Interviewer: What surface does the binder cover on this neomenthol dehydrogenase-like protein from Lythraceae?

The target sequence is: MAEASTILTAQRYAVVTGANKGVGFEICRLLYMKGVTVILTSRDEKKGLEAVCRLKEELSQQGSASLAGVGEVLFHQLEVTDSASIGSLVEFIESQYGKLDILVNNAGISGIVMDGNAFRRAVERAGGWVSLLTIYPLL

The starting minibinder is: QHLSPLEVFYIYVEAMLRYLEREGVSPEILEKLRELVREAREKGENEFSITVPDDNQRVELGARLTESKDGKYALQNPGTRIYRN

Designer: A largely hydrophobic helix face with charged edges. Binder helix 1 lies across target V23, E26, I27 and L30, while binder strand 3 pairs with the target's backbone at Y136 and L138. All structures and binding effects here come from computation, not measurement.

Interviewer: In the first round, which direction does affinity move with E14R, R18N and L75Y?

Designer: Nowhere much, by prediction, so the start remains the incumbent. On the helix, R14 still touches target L30, while N18 escapes repulsion from target R29 but loses L30. On the strand, Y75 loses the backbone bond to target Y136. Gains and losses may cancel.

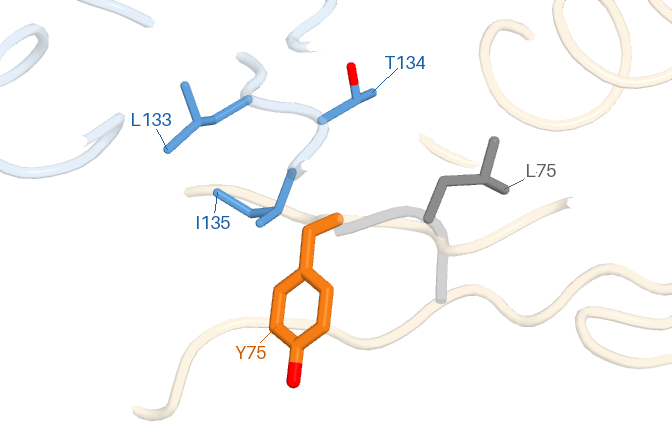
L75Y near target L133, T134 and I135, with the old side chain gray, the new one orange and target residues blue. Dashes in these pictures mark polar contacts in a single prediction; the description keeps to bonds found in a majority of the models.

Interviewer: Are H2W, I11S and A74S enhancing, neutral or detrimental?

Designer: Detrimental to predicted affinity. Helix residue I11 rests against target L30, L31 and K34, a patch that small, polar serine hardly reaches. The pose shifts, and that loss may outweigh new packing by W2 on target R12 and S74 on target L103.

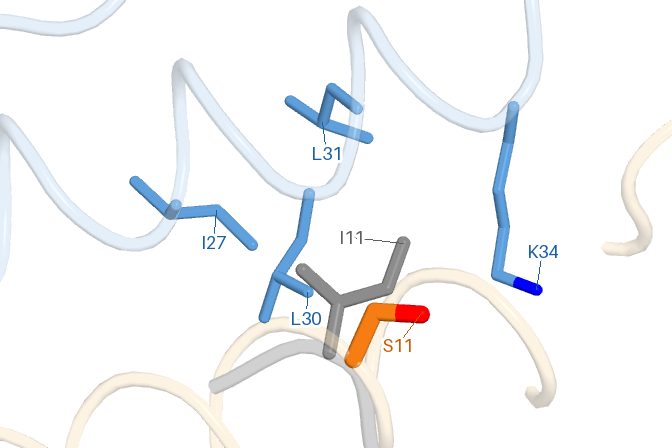
I11S beside target I27, L30, L31 and K34.

Interviewer: How would H2Q, L3Y and Y19L alter engagement?

Designer: They greatly weaken modelled engagement. In the opening loop, Q2 reaches target W129 and Y3 meets target K34, V36 and I102. L19 keeps tyrosine's partners, but binder Y12 loses its hydrogen bond to target N106. These contacts hardly explain so large a drop.

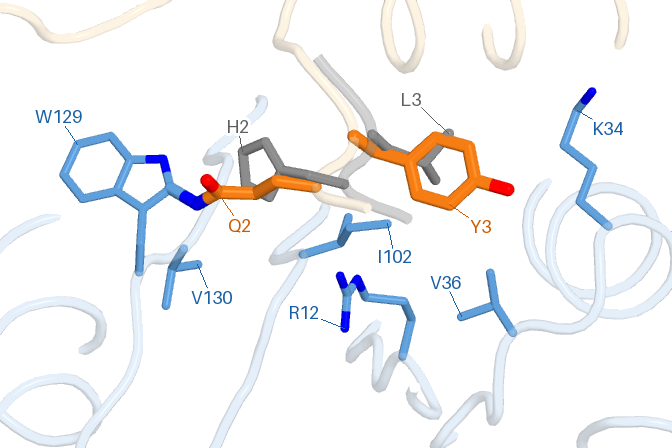
L3Y and H2Q near target R12, K34, V36, I102 and W129.

Interviewer: Do E14D, Y73P and Q76V do anything to binding?

Designer: Yes, they strengthen predicted binding, and all three enter the new incumbent. Oddly, each reduces contact: D14 with target L30, loop residue P73 with target L133 and T134, and strand residue V76 with target L138. The benefit may be indirect, since binder R18 gains a salt bridge to target E26 and packing against R29.

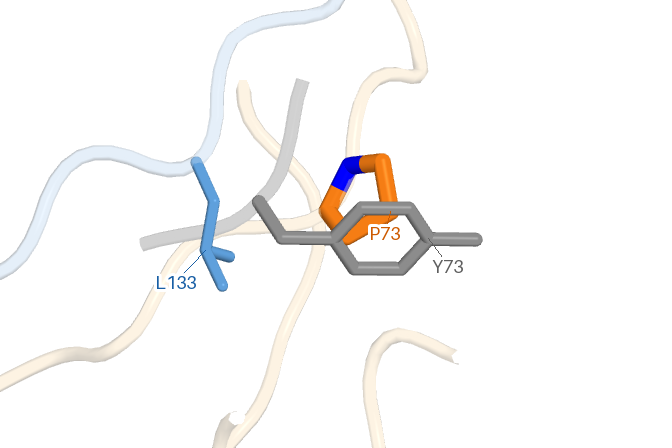
Y73P beside target L133.

Interviewer: Which way does affinity go with P73A, A74V and G79Y?

Designer: Sharply downward, in the prediction. The binder sits differently, with A73 against target D101 and V74 bonded to the target backbone at D101 and L103. Y79, on strand 3, finds no lasting partner. No single change can be blamed.

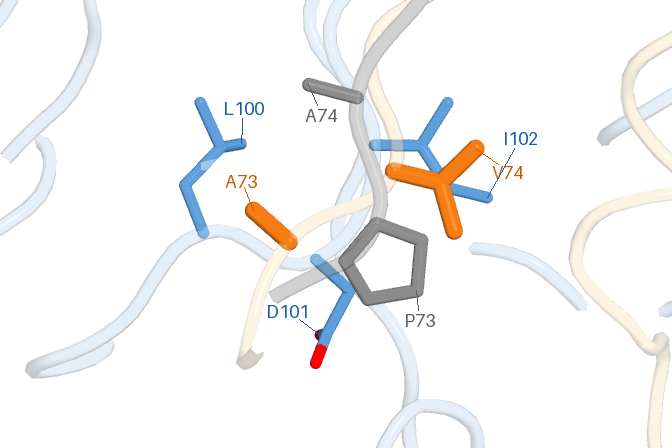
A74V and P73A near target L100, D101 and I102.

Interviewer: How would you classify M16Q, S68D and K72R?

Designer: Neutral for computed affinity, so the incumbent stays. Loop residues D68 and R72 form salt bridges with target R120 and E124, respectively. Perhaps offsetting that, polar Q16 gives up most of methionine's contact with target V23, and binder Y12 loses its hydrogen bond.

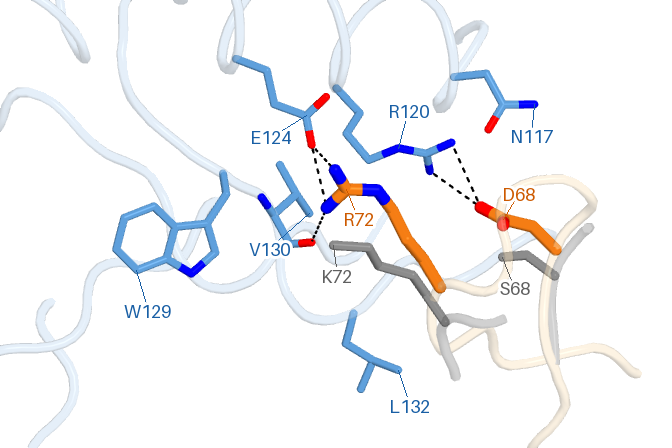
K72R and S68D near target N117, R120 and E124.

Interviewer: What happens to engagement with Q1N, L3S and Y12R?

Designer: It is predicted to weaken. Helix residue Y12 lies among target V23, I27, V104 and I135, whereas arginine only grazes I27, plausibly because charge suits that greasy patch poorly. The pose shifts, and new polar links from binder S3 and E7 to target R12 don't compensate.

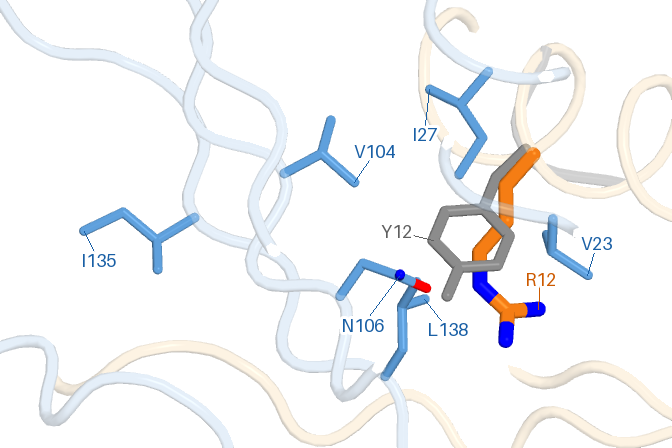
Y12R among target V23, I27, V104, N106 and I135.

Interviewer: Do R22Y, A74N and R81P affect binding at all?

Designer: Yes, they weaken it in the model. Helix residue R22 forms salt bridges with target E26 and E58, while uncharged tyrosine merely leans on E26. N74 gains contact with target L133, but proline at 81 may disturb the binder's strand.

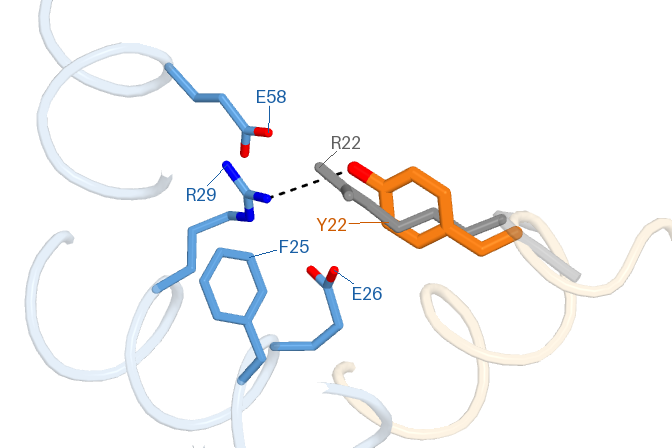
R22Y beside target E26, R29 and E58.

Interviewer: Where does affinity head with A15I, M16K and Y19I?

Designer: Far downward, by prediction, with no reliable placement of the binder. The original helix residues cover target G22, V23, E26 and I27. Isoleucine may crowd alanine's space, and lysine brings charge to a nonpolar contact, but both are inferences.

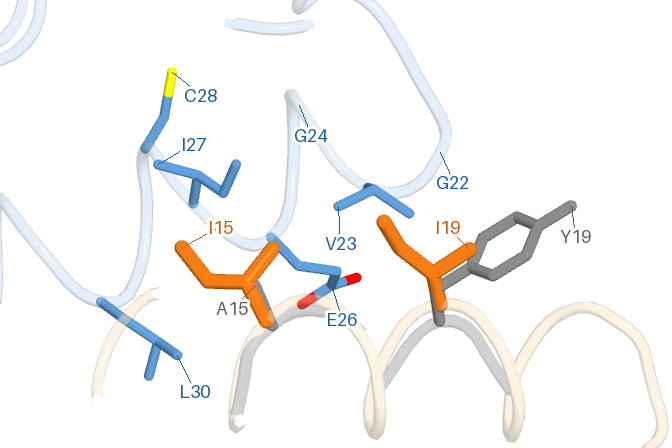
A15I and Y19I laid onto the incumbent's pose, near target G22, V23, E26 and I27.

Interviewer: Enhancing, neutral or detrimental: A15S, N77D and R81K?

Designer: Strongly detrimental, as modelled. S15 still meets target E26 and I27, though burying its hydroxyl may be costly. D77 loosens the strand's contact with target L138, K81 has no stable partner, and binder Y12 loses target V104 and N106.

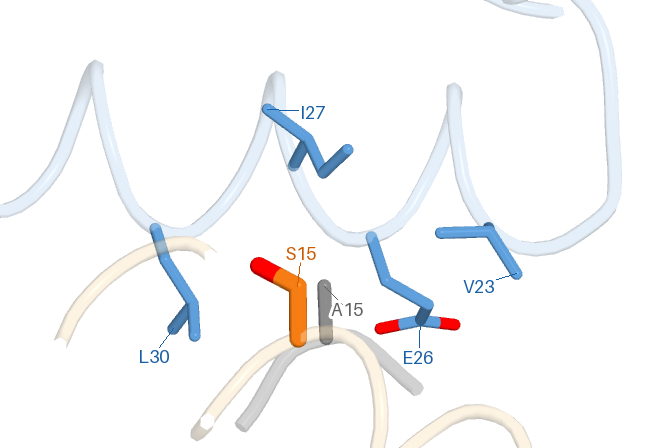
A15S beside target V23, E26, I27 and L30.

Interviewer: How does engagement respond to K72D, P78L and G79R?

Designer: Predicted engagement weakens greatly. D72 removes a positive charge near target R120, which ought to help. However, L78 loses proline's packing against target I135, despite keeping the backbone bond to L138. R79 makes no consistent contact, and the pose shifts.

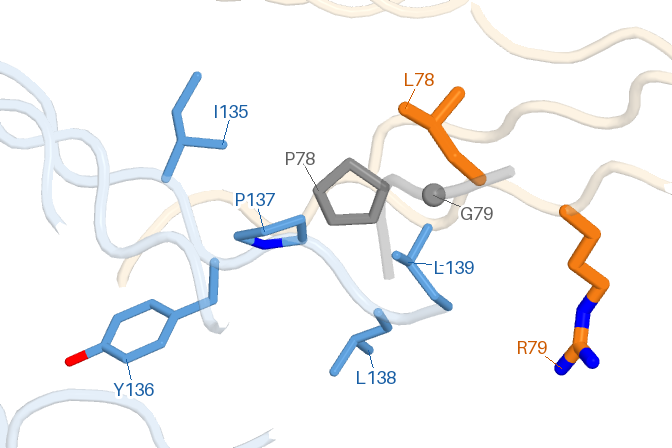
P78L and G79R along target I135 to L139.

Interviewer: Do L3Q, Y19L and G79F make any difference?

Designer: Yes, computed binding is much weaker, and the binder's position becomes uncertain. In the incumbent, L3 touches target K34 and Y19 covers target G22 and V23. Each replacement of Y19 has accompanied a large drop, suggesting its ring matters, though none is isolated.

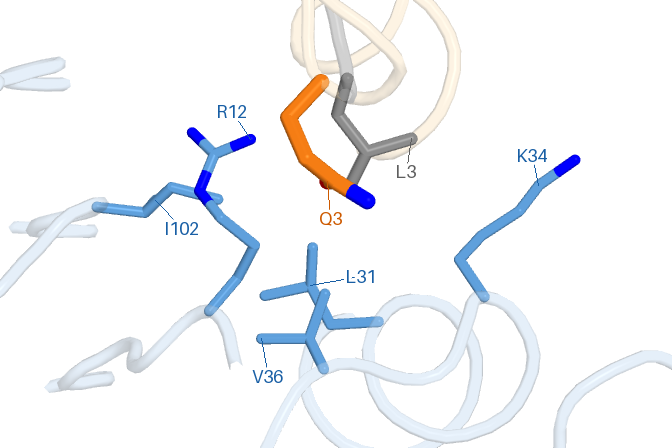
L3Q laid onto the incumbent's pose, near target R12, K34 and V36.

Interviewer: Which direction does affinity take with V8P, Y12E and L75F?

Designer: Steeply downward in the prediction, leaving no trustworthy pose. Proline may distort the helix where V8 meets target L133, and E12 would put charge by target I27 and V104. Binder L75 makes only light contact beforehand, so phenylalanine's role is unclear.

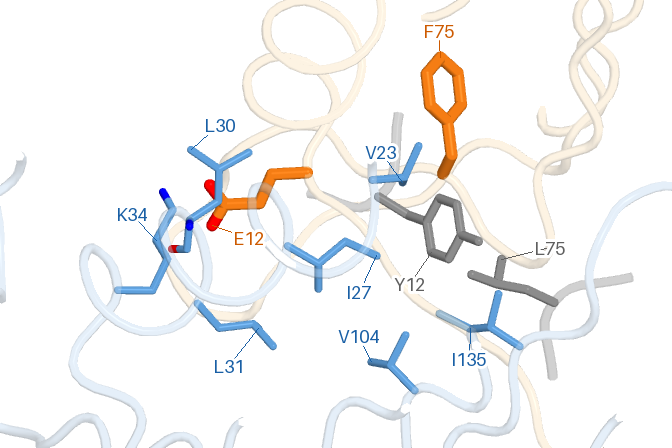
Y12E and L75F laid onto the incumbent's pose, near target I27, V104 and I135.

Interviewer: How do you class Y12F, P73K and A74T?

Designer: Highly detrimental to expected affinity. The binder adopts another pose, where F12 keeps target I27 and V104 but lacks the hydroxyl that bonds to N106. K73 and T74 offer little contact. Losing proline's rigidity could matter as much as losing that hydroxyl.

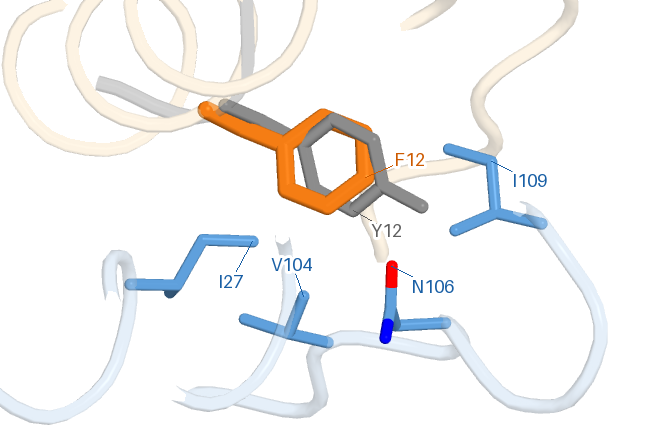
Y12F near target I27, V104 and N106.

Interviewer: What would H2E, D14V and R22K do to engagement?

Designer: Weaken it, the model says. E2 loses histidine's hydrogen bond to target R12, and K22 keeps the salt bridge to target E26 but not E58. V14 adds packing against target L30, apparently too little to compensate.

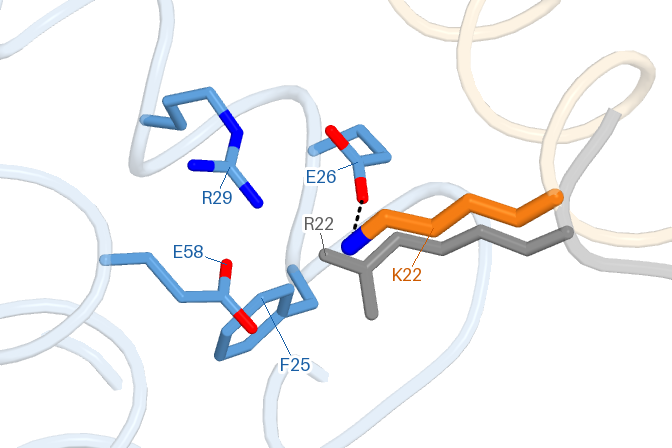
R22K beside target E26, R29 and E58.

Interviewer: Is binding affected by I11K, P78I and G79Y?

Designer: Yes, it is predicted to be far weaker, with no dependable pose. Lysine would put charge where I11 meets target L30 and L31, and the bulkier strand residues might upset P78's fit against target I135.

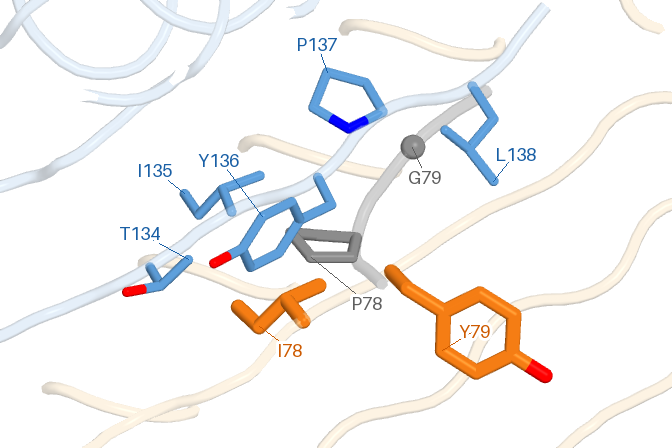
P78I and G79Y along target T134 to L138.

Interviewer: Does affinity rise or fall with Q1F, H2R and R18Y?

Designer: Predicted affinity falls. F1 and R2 both lie against target R12, but on the helix Y18 loses arginine's salt bridge to target E26 and its packing against R29. That charge pair may be worth more than the added loop contacts.

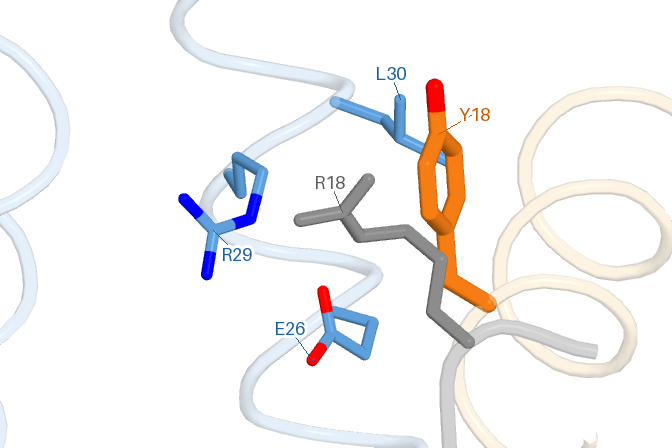
R18Y beside target E26, R29 and L30.

Interviewer: Which category fits R18Q, D70L and L75R?

Designer: Severely detrimental to modelled affinity. Two salt bridges vanish, from binder R18 to target E26 and from binder loop residue D70 to target R120. Their loss plausibly outweighs the new packing, including R75 against target Y136.

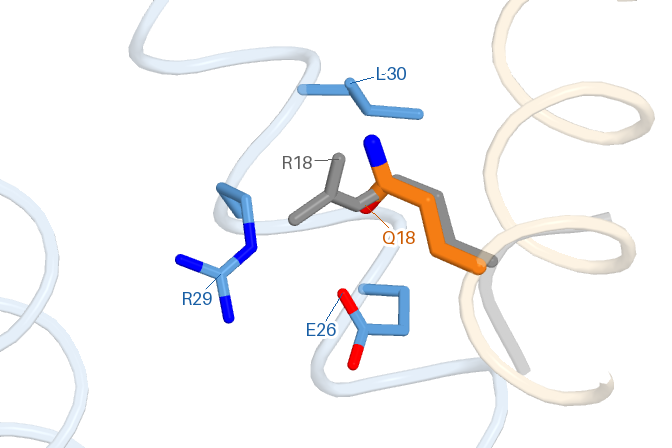
R18Q beside target E26, R29 and L30.

Interviewer: How would H2N, Y12V and G79R affect engagement?

Designer: They strengthen predicted engagement, and all three are kept. V12 retains only target I27, N2 loses the hydrogen bond to target R12, and R79 has no settled partner. But the pose shifts, bringing binder A15, P73 and L75 against target L30, D101 and L103, respectively. A smaller hydrophobic residue at 12 may allow this reseating, though its effect isn't isolated.

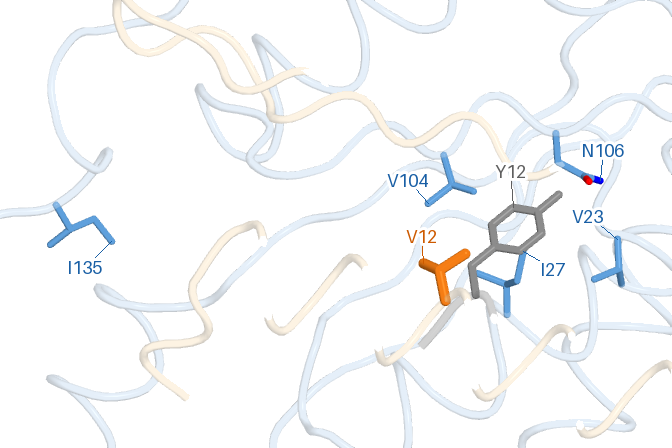
Y12V among target V23, I27, V104, N106 and I135.

Interviewer: Which design is best overall?

Designer: That incumbent, carrying H2N, Y12V, E14D, Y73P, Q76V and G79R. Its predicted binding is far better than the start's, and its interface is modelled with confidence.

Its sequence is: QNLSPLEVFYIVVDAMLRYLEREGVSPEILEKLRELVREAREKGENEFSITVPDDNQRVELGARLTESKDGKPALVNPRTRIYRN

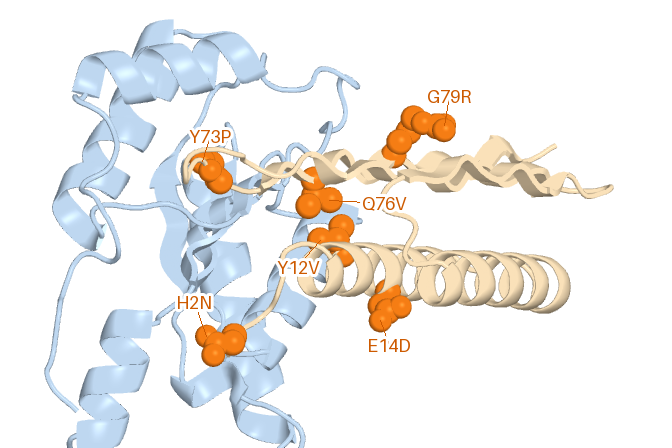
The whole final complex, with the target pale blue, the binder pale orange and side chains that differ from the start as orange spheres.

Interviewer: So what does this target want from a binder?

Designer: The predictions favor a helix with a compact hydrophobic face. Binder V8 meets target I102, I11 covers target L30, L31 and K34, and V12 and little A15 sit against target I27. Binder M16 and aromatic Y19 cover target V23. At the edge, arginine is favored at 22, pairing with target E26, and apparently at 18, although its salt bridge is absent from the final interface.

Alongside, binder P73 rests on target L100 to I102, and A74 and V76 pair their backbones with target D101, L103 and N105. Binder L75 adds nonpolar packing on target L103, and P78 on target I27 and V104. Strand pairing alone seems insufficient, since similar bonds appear in the poorly faring A74V round.

Because changes come in groups, single-position lessons are tentative. Still, the predictions disfavor polar or charged residues at 11, charge at 12, anything larger than alanine at 15, losing the ring at 19, replacing P78, and putting proline inside the contact helix.